User: The target is a Transposase IS110-like N-terminal domain-containing protein from Bacillales.

Target sequence: MDVLIERACGLDVHKKSITACIGTPEGKEIKTFRTHTVFLLNLIDWIKQHRCTHVAMESTGVFWKPVVNLLEAEEIQFLVVNHSTSKPFPAGKRM

Starting binder: QERAIRLFKIYARSLEETMAEVEERLAASGDGDDDDDEEAADELEALKEMYEDVLEFLSELLS

Predicted structure:
């Protein structure tokens, strides 16, 4: 069974920043947010504005846990992925 | 505004739980011999900053 995902957000969570990459049929957008409270709210609003159907989160530390709980509280559908399963962008030229 | 308060109370609780996890890791690796302890201490410091920030944010919303 194949699932086509047209609007997705990838989160790379670090101790003091979150880099979000939203991919849609219109293109890709990348933003980096600080992990302070007001910026996390902005991140959530940004994800909802793009109507992402899936949010994938990659983190090997502990900082993904508070972010996951925020997403759950907003009823955003998400998947937590390990670093090895969340295939980064294909190896390509730096643009 | 009620949604933001509810949301960030959950966030604050999650930060408390995460800080407790990191503190437990620090206690378990009590050799204090560098890389793992230093990383855990950095994580804890960052978590404390986030926790203080969310409490301040909530205080402002509740006032």
């Amino acid at each position: 069974m194949d699932v086509l995902i047209e609007r997705a957000c990838g989160l790379d969570v670090h101790k003091k920043s979150i880099t979000a990459c939203i991919g849609t049929p219109e293109g890709k957008e990348i933003k980096t947010f600080r992990t302070h409270t007001v910026f996390l709210l902005n991140l959530i609003d940004w994800i909802k504005q793009h109507r992402c159907t899936h949010v994938a989160m990659e983190s090997t530390g502990v900082f993904w846990k508070p972010v996951v709980n925020l997403l759950e509280a907003e009823e955003i559908q998400f998947l937590v992925v390990n670093h090895s399963t969340s295939k980064p962008f294909p190896a390509g030229k730096r643009m | 505004q009620e949604r933001a308060i509810r949301l960030f109370k959950i966030y604050a609780r999650s930060l408390e739980e995460t800080m407790a996890e990191v503190e437990e890791r620090l206690a378990a690796s009590g050799d204090g011999d560098d890389d793992d302890d230093e990383e855990a201490a950095d994580e804890l410091e960052a978590l404390k900053e986030m926790y203080e920030d969310v409490l301040e944010f909530l205080s402002e919303l509740l006032s």

Advisor: All structures and effects discussed here come from a prediction model, so real binding may differ.

User: What does E43Q do as a first step?

Advisor: Predicted affinity is essentially unchanged, so the starting design remains the current lead. On the binder's second helix, glutamine rests against the target's V62 and F63 just as glutamate does. The two are similar in shape, and the charge seems to matter little here.

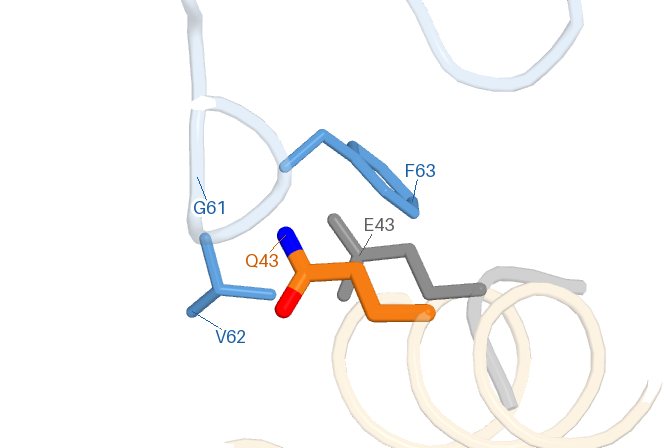
E43Q near the target's G61, V62 and F63, with the old side chain gray, the new one orange and target residues blue. Each close-up shows one of several predicted models, with close polar atoms joined by dashes; the description keeps to bonds found in a majority of the models.

User: And E49I?

Advisor: The predicted effect is positive, and this becomes the current lead. Neither side chain at this second-helix position touches the target steadily. The binder's A46 and M50 gain contact with the target's K15, but they also do so with E43Q, leaving the improvement unexplained.

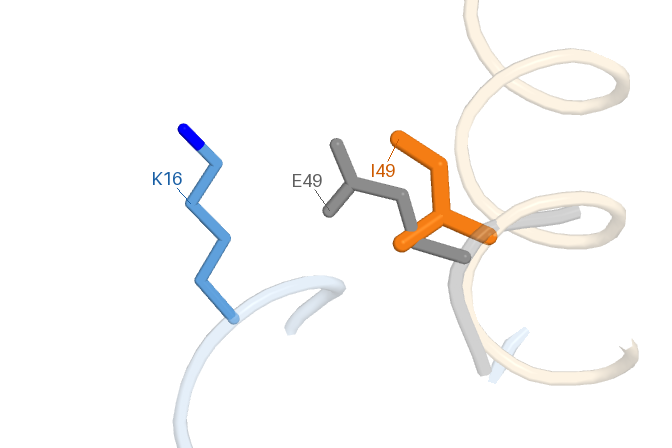
E49I with the target's K16.

User: What about Y11N+E43Q?

Advisor: This is predicted to bind more weakly and is dropped. On the first helix, Y11 covers the target's L40, P66 and L70. The smaller asparagine keeps L70 and hydrogen-bonds to T37, but leaves L40 and P66. Q43 slips off V62, and the binder's D53 loses its hydrogen bond to the T37 backbone. Reduced nonpolar contact may be the cost in this setting.

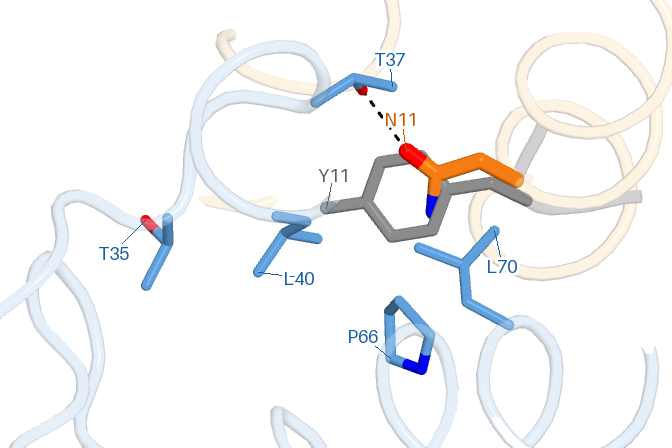
Y11N among the target's T35, T37, L40, P66 and L70.

User: How does I10V+E43Q compare?

Advisor: The modelled interaction is about as strong as before, and the current lead stays. Valine, on the first helix, keeps isoleucine's contact with the target's N69 and adds A73, while Q43 still meets V62 and F63. Both mutations are conservative and appear tolerated.

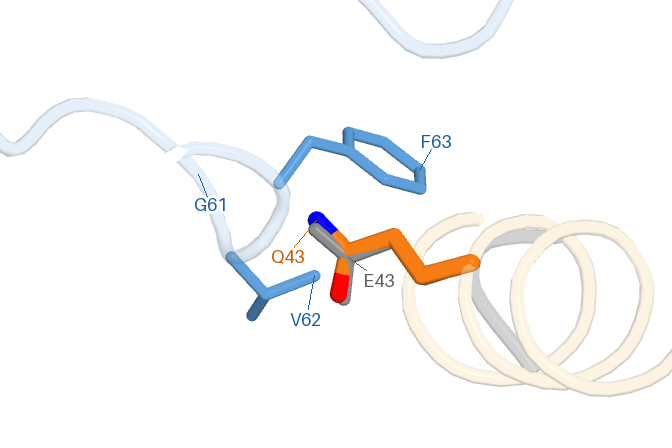
E43Q beside the target's G61, V62 and F63.

User: What happens with L15K+E43S?

Advisor: Predicted affinity decreases, so neither is kept. The model cannot place this binder reliably, leaving its new contacts unknown. In the current lead, L15 lies against the target's P66, and E43 against V62 and F63. Adding a charge or shortening a side chain could each disturb that nonpolar patch.

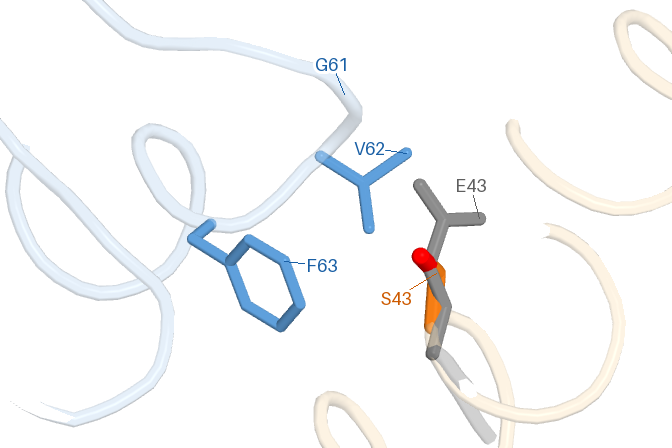
E43S with the target's G61, V62 and F63.

User: And L7M+A46P?

Advisor: The predicted effect is negative, and the pair is discarded. Methionine on the first helix extends beyond leucine's contact with the target's E74 to L41, I44 and L70. Proline keeps alanine's contacts with the target's K15 and F63, but the binder's R6 loses its salt bridge to E74. Proline may strain the second helix, though the two effects cannot be separated.

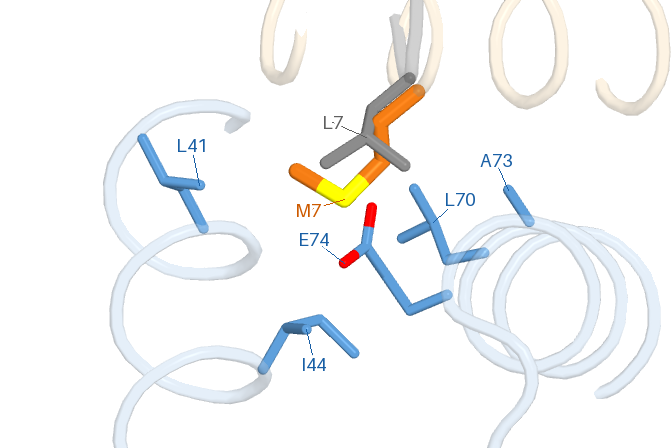
L7M among the target's L41, I44, L70, A73 and E74.

User: What does V54I do?

Advisor: The modelled interaction gets weaker, so valine stays. On the second helix, V54 touches the target's T37 and forms a backbone hydrogen bond with it. Isoleucine keeps the contact without the bond, and the binder's M50 leaves the target's K15. Although the binder's L7 gains L41 and L70, the added bulk probably hinders a close approach to T37.

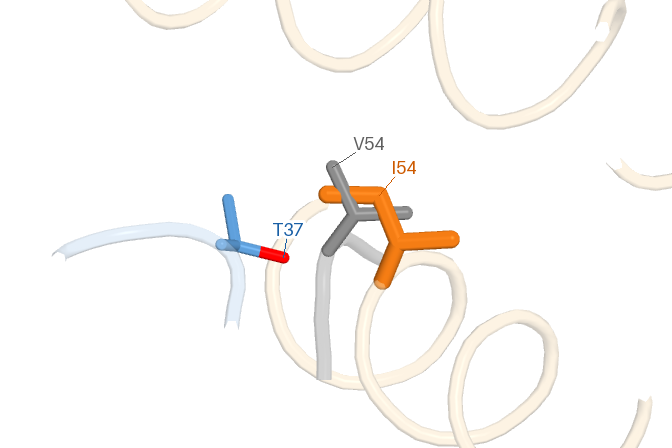
V54I beside the target's T37.

User: How about R6Y+L47A?

Advisor: The variant is predicted to bind more weakly and is set aside, with no dependable binding arrangement to inspect. Tyrosine cannot reproduce the salt bridge from the binder's R6 to the target's E74, and R6 also hydrogen-bonds to the A73 backbone. Alanine removes most of the side chain that L47 lays against V62 and F63. Either loss could matter.

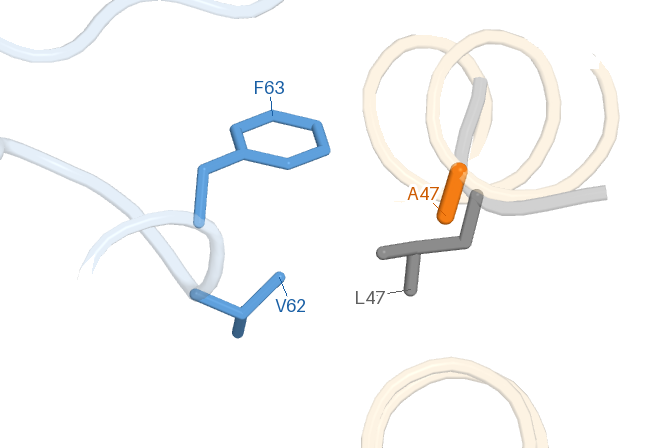
L47A with the target's V62 and F63.

User: What comes of I10V+S14A?

Advisor: Predicted affinity increases, making this the current lead. V10 again touches the target's N69 and A73. A14 stays against P66 and N69, giving up serine's hydrogen bond to N69. Elsewhere, the binder's F8 gains L40 and its F57 gains V38. Alanine favors helices and suits a snug contact, which may help, but S14A is not tested alone.

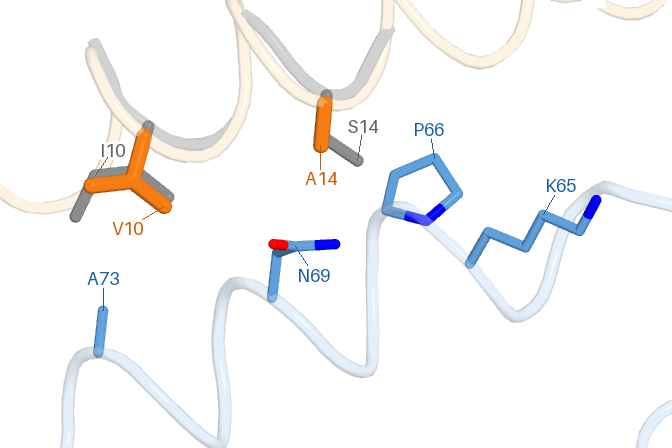
S14A and I10V near the target's K65, P66, N69 and A73.

User: And F8T+E43Q?

Advisor: The modelled interaction gets stronger, and both join the current lead. On the first helix, F8 contacts the target's T37, L40, L41 and L70, whereas threonine only grazes T37 and L41. Q43 holds on to V62 and F63. The binder's L7 and F57 now reach L41, and its Y11 reaches T37. Removing the ring may let these neighbors settle closer, although F8T is seen only in this pair.

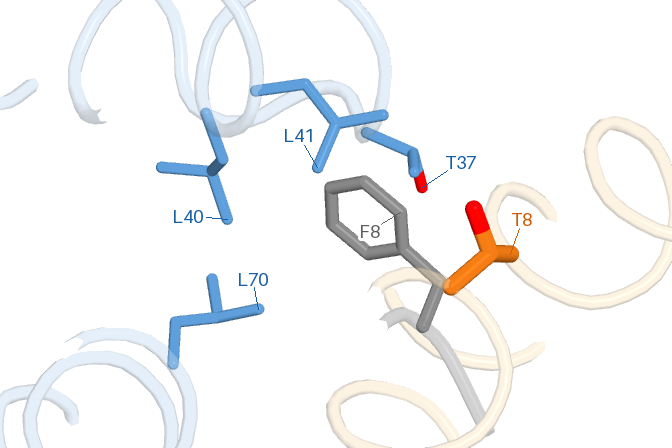
F8T among the target's T37, L40, L41 and L70.

User: What about V54Y?

Advisor: Predicted affinity decreases sharply, and the mutation is rejected. Tyrosine hardly meets the target's T37, which valine sits against. The binder's Y11 also loses T37, and its M50 loses the target's K15. Together with V54I, this suggests there is little room for anything larger than valine.

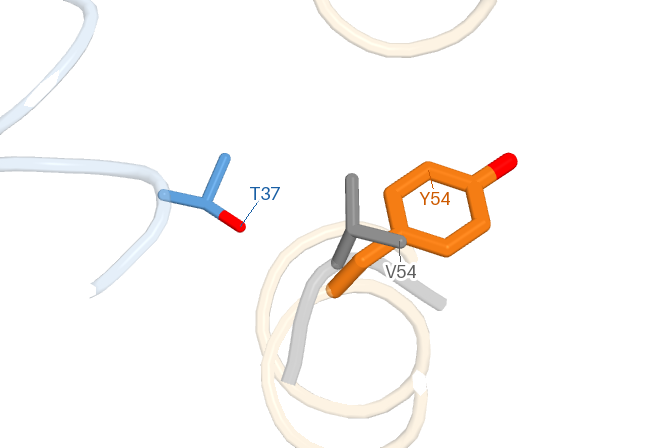
V54Y beside the target's T37.

User: How does E52P fare?

Advisor: The predicted effect is strongly negative, so glutamate stays. Neither residue has a steady target contact, but proline lacks the backbone NH that a helix needs. It probably distorts the second helix: the adjacent D53 loses both its contact with the target's H36 and its hydrogen bond to the T37 backbone.

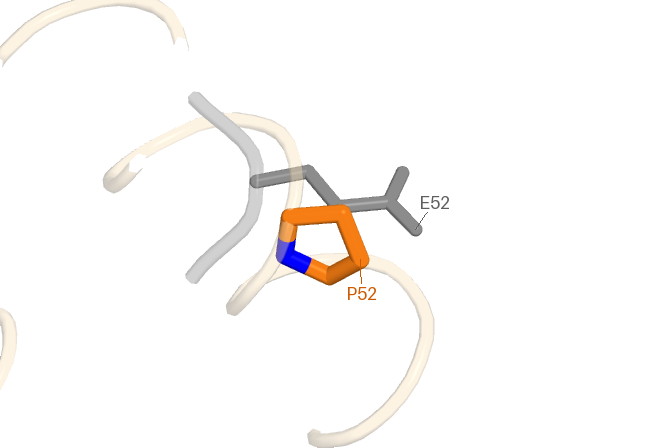
E52P, with no target residue near enough to show.

User: What does Q1S+Y11N+I49D do?

Advisor: It is predicted to bind more tightly and becomes the current lead. Binder positions 1 and 49 make no steady contact before or after. N11 gives up tyrosine's contacts with the target's T37 and L40, keeps P66 and L70, and hydrogen-bonds to N69.

The binder also shifts. Its D36 forms a salt bridge with the target's K87 and its T18 meets K65, while its R6 lets go of A73 and E74. Y11N is also part of a weaker variant at step 3, so its value may depend on its surroundings. No single mutation can be credited.

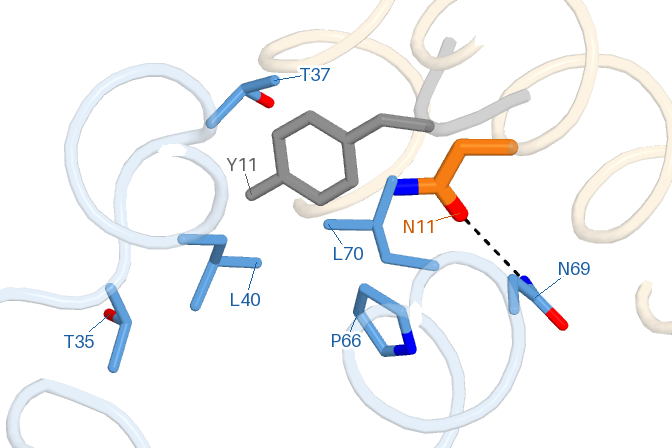
Y11N among the target's T35, T37, L40, P66, N69 and L70.

User: And R3L+R25M?

Advisor: The modelled interaction gets much weaker, and the current lead stands. No trustworthy placement emerges for the variant. Both arginines are on the first helix: R3 forms salt bridges with the target's D45 and E74, despite the like charge of K48 nearby, and R25 lies against K87. Leucine cannot replace those bridges, a plausible cause, though R25M may contribute.

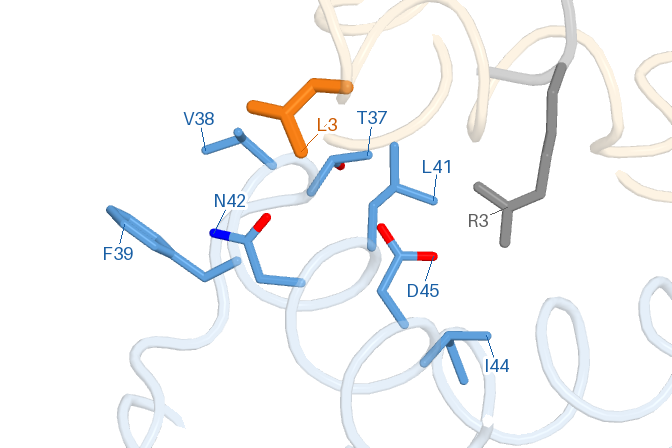
R3L, with the variant overlaid on the earlier design's pose, near the target's T37, V38, L41, N42, I44 and D45.

User: What happens with E39R?

Advisor: There is a large decrease in predicted affinity, so it is not adopted. On the second helix, E39 only brushes the target's S84, and arginine finds no steady partner. The binder moves, its N11 leaves L70, and its D36 loses the salt bridge to K87. Reversing the charge may make this acidic stretch less suited to the area around K87.

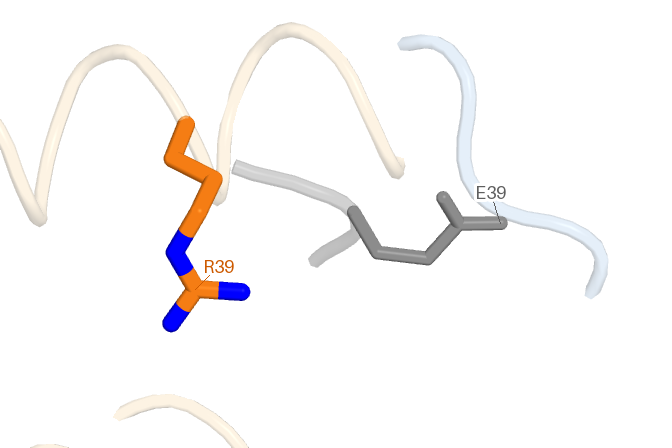
E39R, with the old binder overlaid on the new pose and no target residue near enough to show.

User: How about K9R+D33G+E38I?

Advisor: The predicted effect is roughly neutral, and the current lead is retained. These binder positions, in the first helix, loop and second helix respectively, have no steady target contact in either form. The D36 salt bridge to the target's K87 disappears, so losing it is unlikely to explain the E39R result by itself.

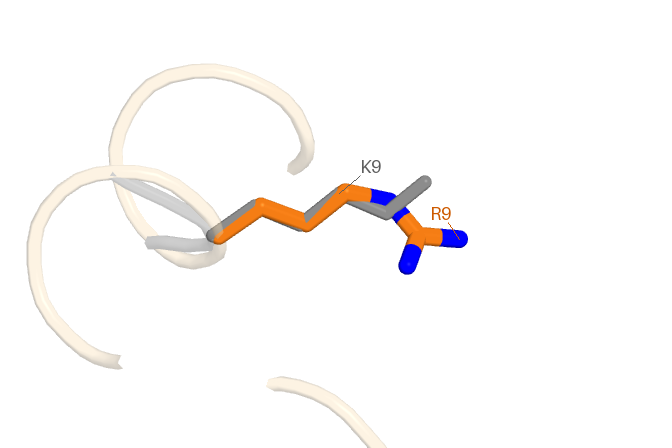
K9R, with no target residue near enough to show.

User: Which design comes out best?

Advisor: The one from step 13, which differs from the start by Q1S+F8T+I10V+Y11N+S14A+E43Q+E49D. It is predicted to bind far more tightly than the starting binder, with a confidently modelled interface.

Final binder: SERAIRLTKVNARALEETMAEVEERLAASGDGDDDDDEEAADQLEALKDMYEDVLEFLSELLS

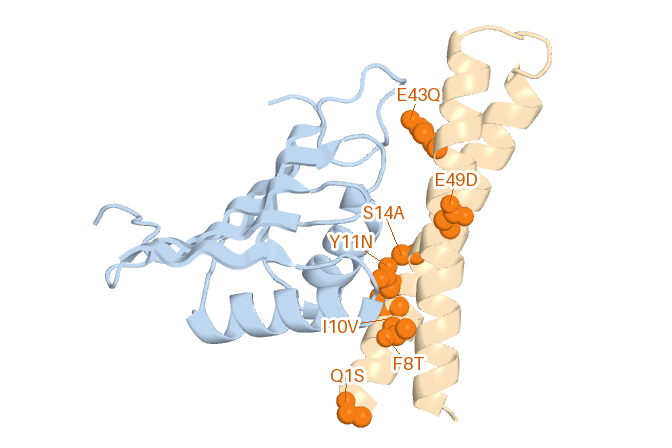
The whole final complex, with the target pale blue, the binder pale orange and side chains that differ from the start as orange spheres.

User: What does this target want from a binder?

Advisor: The predictions favor two intact helices that cover its nonpolar patches, with polar partners at the edges. On the second helix, the binder's A46, L47 and M50 supply nonpolar side chains for the target's V62, F63 and P66, helped by glutamine or glutamate at 43. The binder's D53 hydrogen-bonds to H36 and T37, and its aromatic F57 covers T37, V38 and L41.

On the first helix, the favored arrangement has the binder's R3 paired with D45 and E74, its L7 against L41 and A73, and its V22 and R25 against F89 and K87. Compact residues at binder positions 8, 10, 11 and 14 do well in combination, with N11 hydrogen-bonding to the target's N69.

The predictions argue against proline within the second helix, side chains larger than valine at 54, and arginine at 39. More tentatively, since the evidence comes from paired mutations, they discourage removing the arginines at 3 and 25, putting a charge at 15, or trimming positions 43 and 47.